The starting design is an antibody Fv that sits with both chains against a DUF1801 domain-containing protein from a Verrucomicrobiota bacterium. Every structure and binding outcome here is computed rather than measured.

Target: MNRDFESIFASLREILRRHSKNLTVTEDTPTRYTLNGGKHPTHKTPVDIAWIHIGKNYVSFHHMGVYGCERLRESLSPALKARMQGESCFNFKKPDEALFKELDQMTVHGFAAFRKAGHL

Starting design: VH: EVQLVESGGGLVQPGGSLRLSCAASGFTFSDSPTHWVRQAPGKGLEWVAYISYDGSYTYYADSVKGRFTISADTSKNTAYLQMNSLRAEDTAVYYCARNDEDSSGHFNPLAYWGQGTLVTVSS VL: DIQMTQSPSSLSASVGDRVTITCRASQSILVIVAWYQQKPGKAPKLLIYSNTTLYSGVPSRFSGSRSGTDFTLTISSLQPEDFATYYCQQSDGGYSVTFGQGTKVEIK

A model of the two together, with the target as the first chain:
Amino acid sequence: MNRDFESIFASLREILRRHSKNLTVTEDTPTRYTLNGGKHPTHKTPVDIAWIHIGKNYVSFHHMGVYGCERLRESLSPALKARMQGESCFNFKKPDEALFKELDQMTVHGFAAFRKAGHL
Amino acid sequence: EVQLVESGGGLVQPGGSLRLSCAASGFTFSDSPTHWVRQAPGKGLEWVAYISYDGSYTYYADSVKGRFTISADTSKNTAYLQMNSLRAEDTAVYYCARNDEDSSGHFNPLAYWGQGTLVTVSS
Amino acid sequence: DIQMTQSPSSLSASVGDRVTITCRASQSILVIVAWYQQKPGKAPKLLIYSNTTLYSGVPSRFSGSRSGTDFTLTISSLQPEDFATYYCQQSDGGYSVTFGQGTKVEIK
């Protein structure tokens, strides 16, 4: 296990854990953490809304609120955008306290946007 | 090299049962979720079932709910699809497919596919 | 339920042509698309995932894009080996998957 990956995972997990009230934790392992929002009006299965996974090449952080909110995506710093894959995923090979602080703020705004839009 | 091999297809009468297997090699079953996807002759792809990497969650298309059961045996690196109460419209080539390891299983990009096994449901 | 409407159902094109295939989702929220190529008698092959990300080993002439509920696969310069049927697939961070009905690309 890459020691940087374990450190990254622990930091990112704490970000999601702090905001997990009224959400369902459907994965909570040393390498996976997933928050599920439950039933969604347009989907038949429960919908995962944010998650973290230790992969072979990086630790990934995913937030569907970011996918659903173009304004939030556009407001991210260039450094955080450089780690972005697609519109909802951020990949890390090294710890970065400043980017993790930005991710925490992004996570709060993403969940707030989801609740305002009726997706949570 | 990652390989998926389906087996267990064949001819069966309506109301009958079959069990399909998806054996994986070069790939640890618990690295990603497994899906079954079917394709009727001359038709498009239809998703059938999902099992999570640890087997904790299973989901089914409405067309097969209550009749099909997906399962896995991690010690044999194999997934299964138990098909009961088969109907003519279940006639298809059945593929097993798996997500790439780095995708974590979310978004379900089906990177690995078997060759398919034909199930024919006919009187 | 989220439905994916893929168009066109078929097309004919010449080697070197730019080809565009579109999938439209019935809803704009929580839809992420992958694209597959399938040749006769063979399993589908992943081309693009997460709307725009090229899968490893796939030629750079393939690209994906999204505009609202419209998801597009583009082949910038069609090659003889690109004769196939193409499918889009939605994913939503949940567990279910929906395929478009397919687009058959025929080489003149």

Numbering runs sequentially along each chain. Heavy-chain CDR3 lays His106 and Phe107 over the target's Asp48, Trp51 and Met64, while heavy-chain CDR2 reaches its Glu27 and Arg32. Light-chain CDR1 covers a largely hydrophobic patch around target Val47, Met64, Tyr67 and Phe114, and light-chain CDR3 meets target His43 and Asp48.

## Variant 1: heavy-chain 53

Introduced into this binder, heavy-chain Tyr53→Trp is predicted to be neutral for binding. Tryptophan keeps tyrosine's hydrogen bond to target Glu27 and its packing on Arg32. It also reaches target Thr29, but largely does the same job.

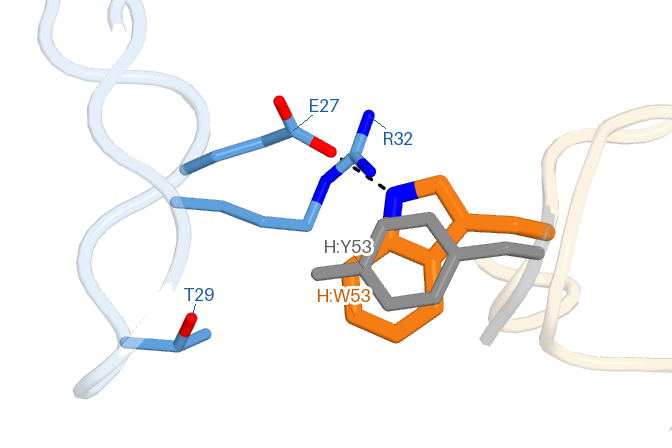
Heavy-chain Tyr53→Trp beside target Glu27, Thr29 and Arg32, with the old side chain gray, the new one orange and target residues blue. The close-ups each come from a single predicted structure, whose polar contacts are dashed; some don't hold up in repeat predictions, and the text doesn't count them.

## Variant 2: heavy-chain 106 and 107

According to the structural model, heavy-chain His106→Phe/Phe107→Trp greatly decreases binding. Phenylalanine cannot make histidine's hydrogen bonds to target Asp48 and Trp51, and tryptophan adds bulk near target Met64. Either might matter, but no reliable pose emerges.

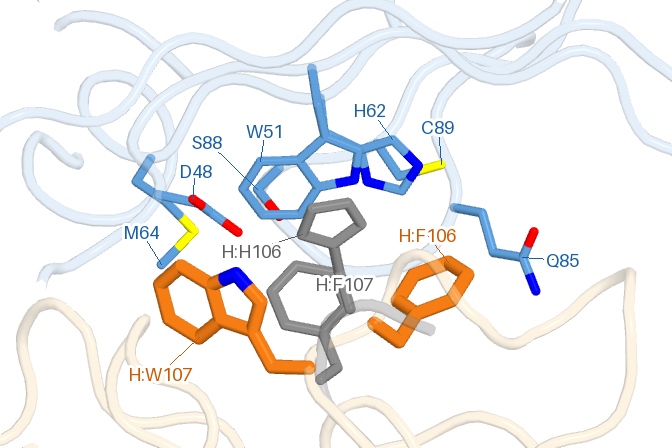
Heavy-chain His106→Phe/Phe107→Trp laid onto the earlier pose, near target Asp48, Trp51 and Met64.

## Variant 3: heavy-chain 59 and 106

When heavy-chain Tyr59→Arg/His106→Leu is introduced, the predicted complex is about as tight as before. Position 59 lets go of target Thr45 and Pro46, and position 106 of Asp48 and Trp51. The binder shifts, and new light-chain hydrogen bonds to target His40 and Gly86 may compensate.

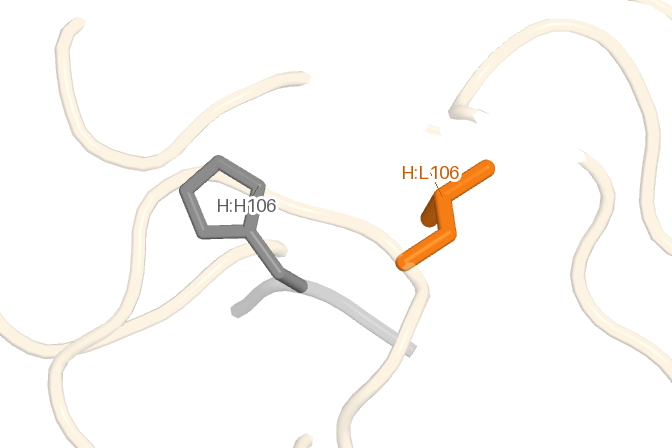
Heavy-chain His106→Leu, with the old binder laid onto the new pose and no target residue close enough to draw.

## Variant 4: light-chain 27

Light-chain Gln27→Arg is a neutral change for predicted binding. Glutamine rests on target Thr42, whereas arginine finds no lasting partner, suggesting that this contact contributes little.

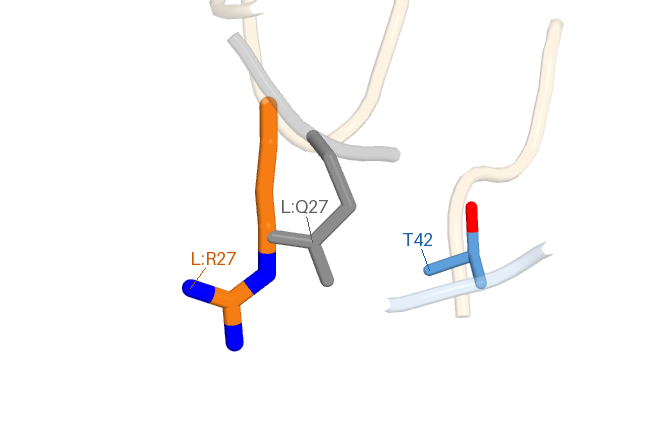
Light-chain Gln27→Arg beside target Thr42.

## Variant 5: heavy-chain 57 and 106, light-chain 92 and 93

In the model, heavy-chain Tyr57→Leu/His106→Phe with light-chain Asp92→Ser/Gly93→His sharply decreases binding. The original residues touch target Thr26 and hydrogen-bond to its His43, Asp48 and Trp51. Their replacements cannot be placed with confidence, so the cause stays open, though His106→Phe recurs from variant 2.

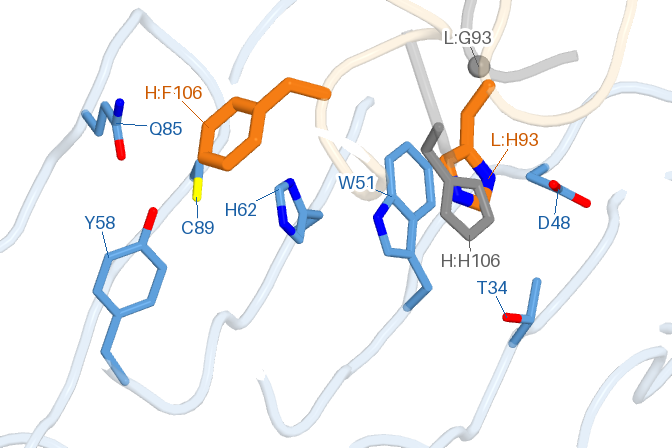
Heavy-chain His106→Phe and light-chain Gly93→His laid onto the earlier pose, near target Thr34, Asp48 and Trp51.

## Variant 6: heavy-chain 104

With heavy-chain Ser104→Asn, computed affinity is essentially no different. Serine only grazes the target, while asparagine hydrogen-bonds to its Trp51 and leans on its His62. Heavy-chain His106 loses its own bond to Trp51, so this looks like an even trade.

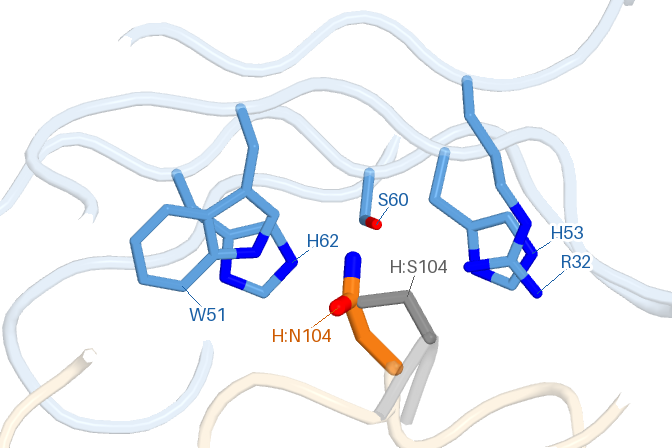
Heavy-chain Ser104→Asn among target Trp51, His53 and His62.

## Variant 7: heavy-chain 57 and 59, light-chain 32 and 93

Together, heavy-chain Tyr57→Ser/Tyr59→Ser and light-chain Ile32→Gly/Gly93→Ser are a setback for predicted binding. The smaller residues give up packing on target Thr26, Thr45, Pro46, Met64 and Tyr67, and position 93 loses its backbone hydrogen bond to target Asp48. The accumulated losses probably explain the drop.

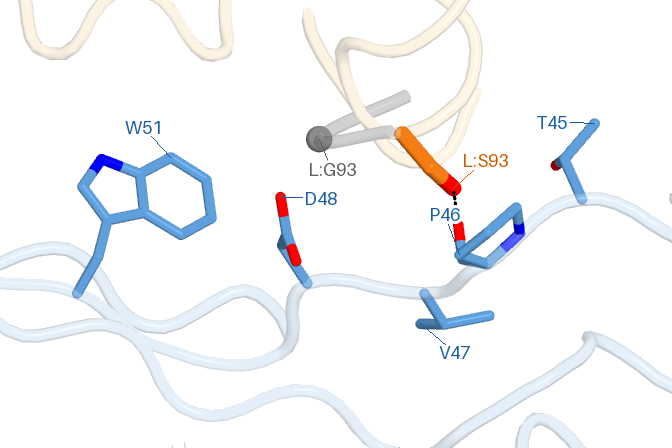
Light-chain Gly93→Ser beside target Pro46, Val47 and Asp48.

## Variant 8: heavy-chain 53 and 106

According to the model, heavy-chain Tyr53→Trp/His106→Met greatly decreases binding, leaving no dependable pose. Tyr53→Trp is neutral alone, which points to methionine or the combination. Losing histidine's bonds to target Asp48 and Trp51 cannot be the whole explanation, since variant 3 tolerates that loss.

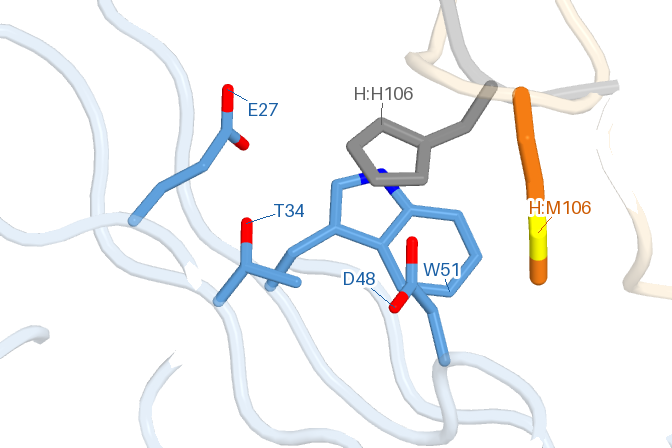
Heavy-chain His106→Met with target Glu27, Thr34, Asp48 and Trp51.

## Variant 9: heavy-chain 31 and 104, light-chain 93 and 95

When heavy-chain Asp31→Ile/Ser104→Asn and light-chain Gly93→Asp/Tyr95→Glu are introduced, modelled binding hardly changes. Ile31 has no steady partner, Asn104 contacts target Arg32 and His53, and position 95 moves its hydrogen bond from target Asp48 to His43. Asp93 packs against target Val47 and Asp48, but repulsion between the aspartates may cancel any gain.

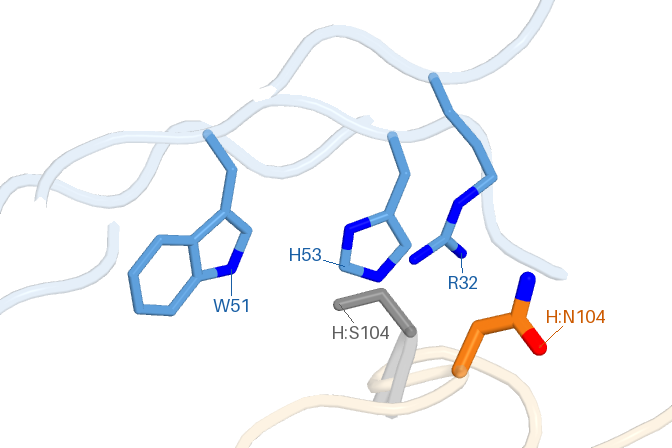
Heavy-chain Ser104→Asn beside target Arg32, Trp51 and His53.

## Variant 10: heavy-chain 53, 59, 102 and 104

Heavy-chain Tyr53→Leu/Tyr59→Ile/Asp102→Glu/Ser104→Gly is predicted to be neutral for binding. Both tyrosines' contacts disappear, as do position 102's hydrogen bonds to target Lys56 and Asn57, while the Gly104 backbone bonds to target Arg32. The contacts do not explain why these losses cost so little.

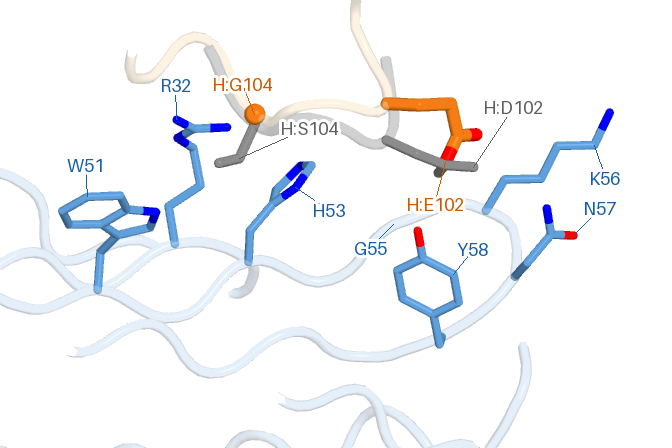
Heavy-chain Asp102→Glu/Ser104→Gly near target Arg32, Lys56 and Asn57.

## Variant 11: light-chain 30 and 93

In the model, light-chain Leu30→Ile/Gly93→Ala leaves binding about the same. Ile30 keeps target Met64 and Phe114 but exchanges His43 and Val47 for His40. Ala93 trades the backbone bond to target Asp48 for packing on Met64, apparently an even swap. The starting design remains the best design so far.

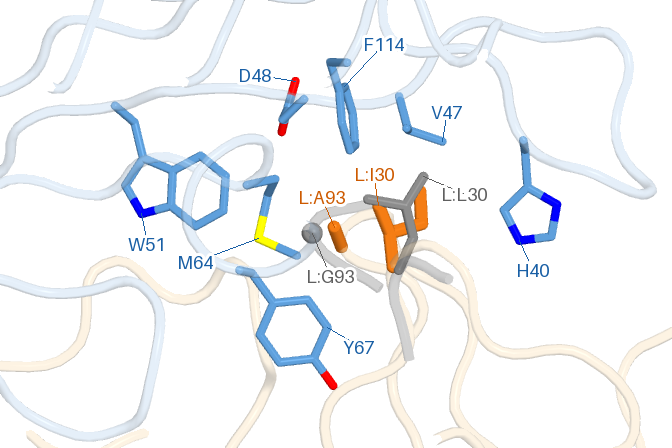
Light-chain Leu30→Ile/Gly93→Ala among target His40, Asp48, Met64 and Phe114.

## Variant 12: light-chain 29 and 52

When light-chain Ile29→Phe/Thr52→Asn is introduced, the predicted complex is tighter. Isoleucine touches only target His119, while the broader ring also covers His40, Pro41 and Phe114. Asn52 merely brushes target Gly86, so Phe29 is the likelier contributor, though neither is tested alone. Light-chain Gly93 loses its backbone bond to target Asp48 along the way. Both mutations are carried forward.

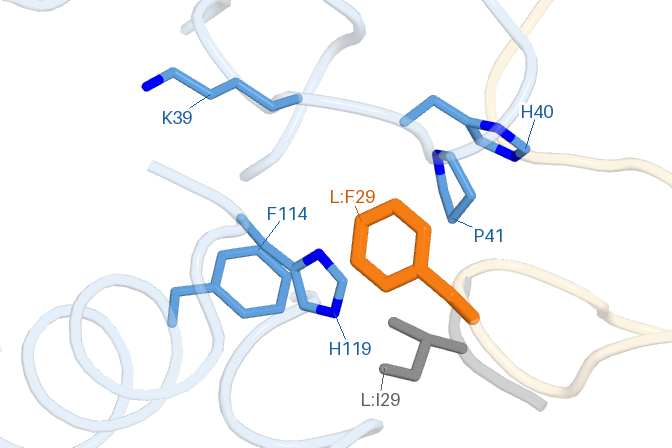
Light-chain Ile29→Phe with target His40, Pro41, Phe114 and His119.

## Variant 13: heavy-chain 104

Added to the best design so far, heavy-chain Ser104→Thr is neutral for predicted binding. In this background, serine hydrogen-bonds to target Arg32 and Trp51. Threonine instead sits against target His62 and Cys89, suggesting that the position tolerates several arrangements.

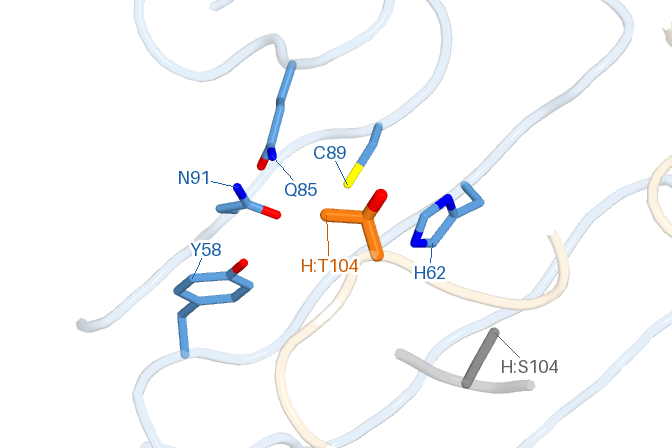
Heavy-chain Ser104→Thr near target His62 and Cys89, with the old binder laid onto the new pose.

## Variant 14: heavy-chain 53, 106 and 109, light-chain 30

According to the structural model, heavy-chain Tyr53→His/His106→Lys/Pro109→Tyr with light-chain Leu30→Phe increases binding. Where His106 hydrogen-bonds to target Asp48, the long, positive lysine forms salt bridges with both Glu27 and Asp48 and still lies against Trp51. Heavy-chain position 53 moves its hydrogen bond from target Glu27 to Arg32, and position 109 still makes no steady contact.

Light-chain Phe30 keeps leucine's packing on target Val47 and Met64 and adds His40 and Phe114. Charge pairing and broader packing are both plausible causes, and all four mutations are carried forward.

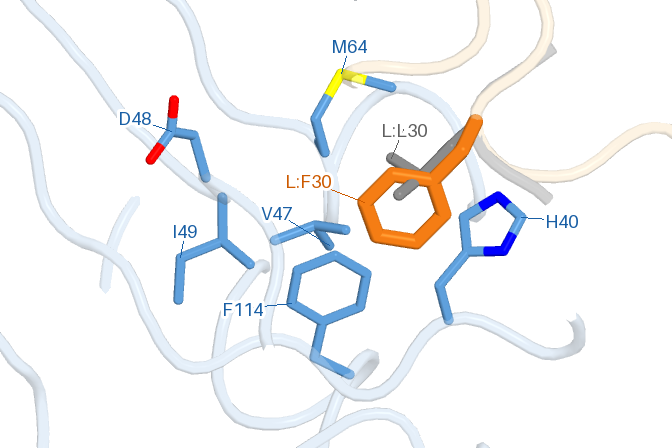
Light-chain Leu30→Phe among target His40, Val47, Met64 and Phe114.

## Variant 15: light-chain 30

With light-chain Phe30→Ile, the modelled complex is weaker. Isoleucine retains target Met64 but loses His40, Val47 and Phe114, suggesting that it takes the ring's breadth to span this patch. Phe30 stays.

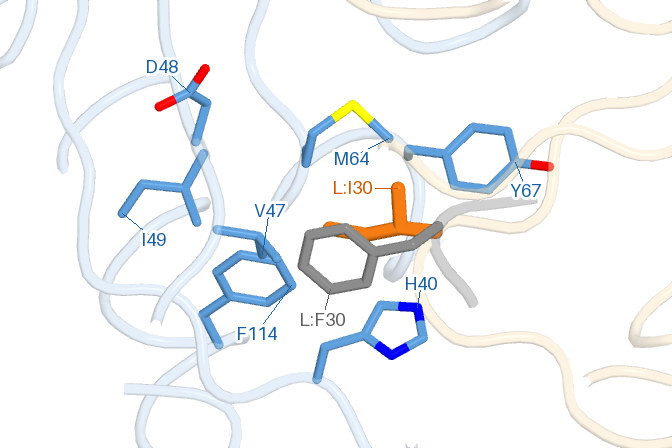
Light-chain Phe30→Ile among target His40, Val47, Met64 and Phe114.

## Variant 16: light-chain 93

Introduced into this binder, light-chain Gly93→Ile is a large improvement in predicted binding. Glycine by now only skims target His43, whereas isoleucine packs against target Val47, Asp48 and Trp51. Its branched hydrophobic side chain probably fills space that glycine leaves empty, without bringing a negative charge to Asp48. Neighbouring light-chain Asp92 also gains a hydrogen bond to target His40. The mutation is carried forward.

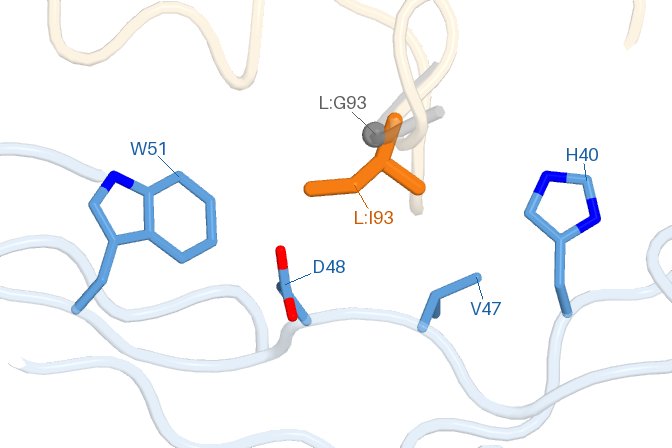
Light-chain Gly93→Ile with target His40, Val47, Asp48 and Trp51.

## Variant 17: heavy-chain 103, light-chain 30

In the model, heavy-chain Ser103→Phe with light-chain Phe30→Leu greatly decreases binding. Phe30 spans target Lys39, His40, Pro41, Val47, Phe114 and His119, while leucine reaches only Met64. Position 103 hardly meets the target either way, so the lost ring is the likelier cause, in line with variant 15.

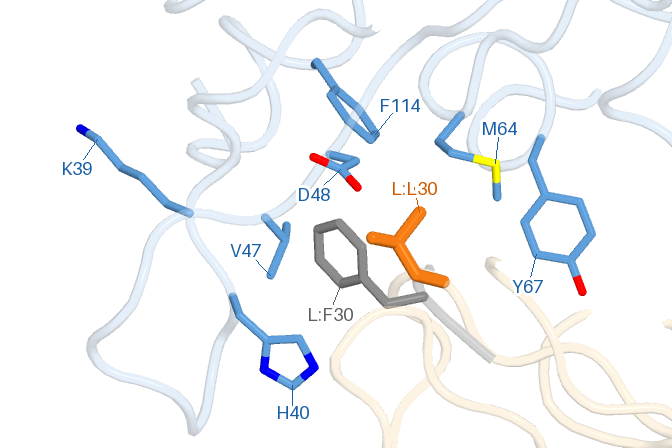
Light-chain Phe30→Leu among target Lys39, His40, Val47, Met64 and Phe114.

## The final design

Variant 16 is the best overall, with a confidently modelled interface and far better predicted binding than the start. It carries heavy-chain Tyr53→His/His106→Lys/Pro109→Tyr and light-chain Ile29→Phe/Leu30→Phe/Thr52→Asn/Gly93→Ile.

Final design: VH: EVQLVESGGGLVQPGGSLRLSCAASGFTFSDSPTHWVRQAPGKGLEWVAYISHDGSYTYYADSVKGRFTISADTSKNTAYLQMNSLRAEDTAVYYCARNDEDSSGKFNYLAYWGQGTLVTVSS VL: DIQMTQSPSSLSASVGDRVTITCRASQSFFVIVAWYQQKPGKAPKLLIYSNNTLYSGVPSRFSGSRSGTDFTLTISSLQPEDFATYYCQQSDIGYSVTFGQGTKVEIK

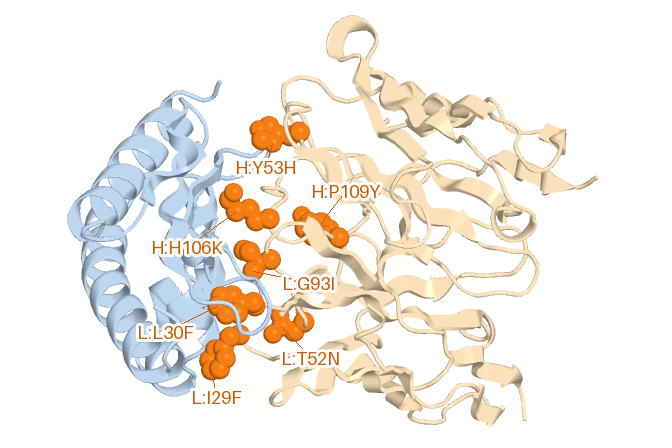
The final complex, with the target pale blue, the binder pale orange and side chains that differ from the start as orange spheres.

## What this target wants

The predictions favor substantial hydrophobic side chains on the light chain. Single mutations give the clearest evidence: isoleucine at 93 against target Val47 and Trp51, and phenylalanine at 30 across target His40, Val47 and Phe114. Phenylalanine at light-chain 29 and lysine at heavy-chain 106, between target Glu27 and Asp48, also look favorable, though each arrives with other mutations. Heavy-chain 53 and 104 and light-chain 27 appear tolerant.

The predictions argue against replacing the ring at light-chain 30 with leucine or isoleucine, and against shrinking several packing residues at once. Phenylalanine or methionine at heavy-chain 106 also looks risky, though both are tried only in combination. Overall, they favor a binder that covers the target's hydrophobic patch broadly and offers a positive charge to its acidic pair.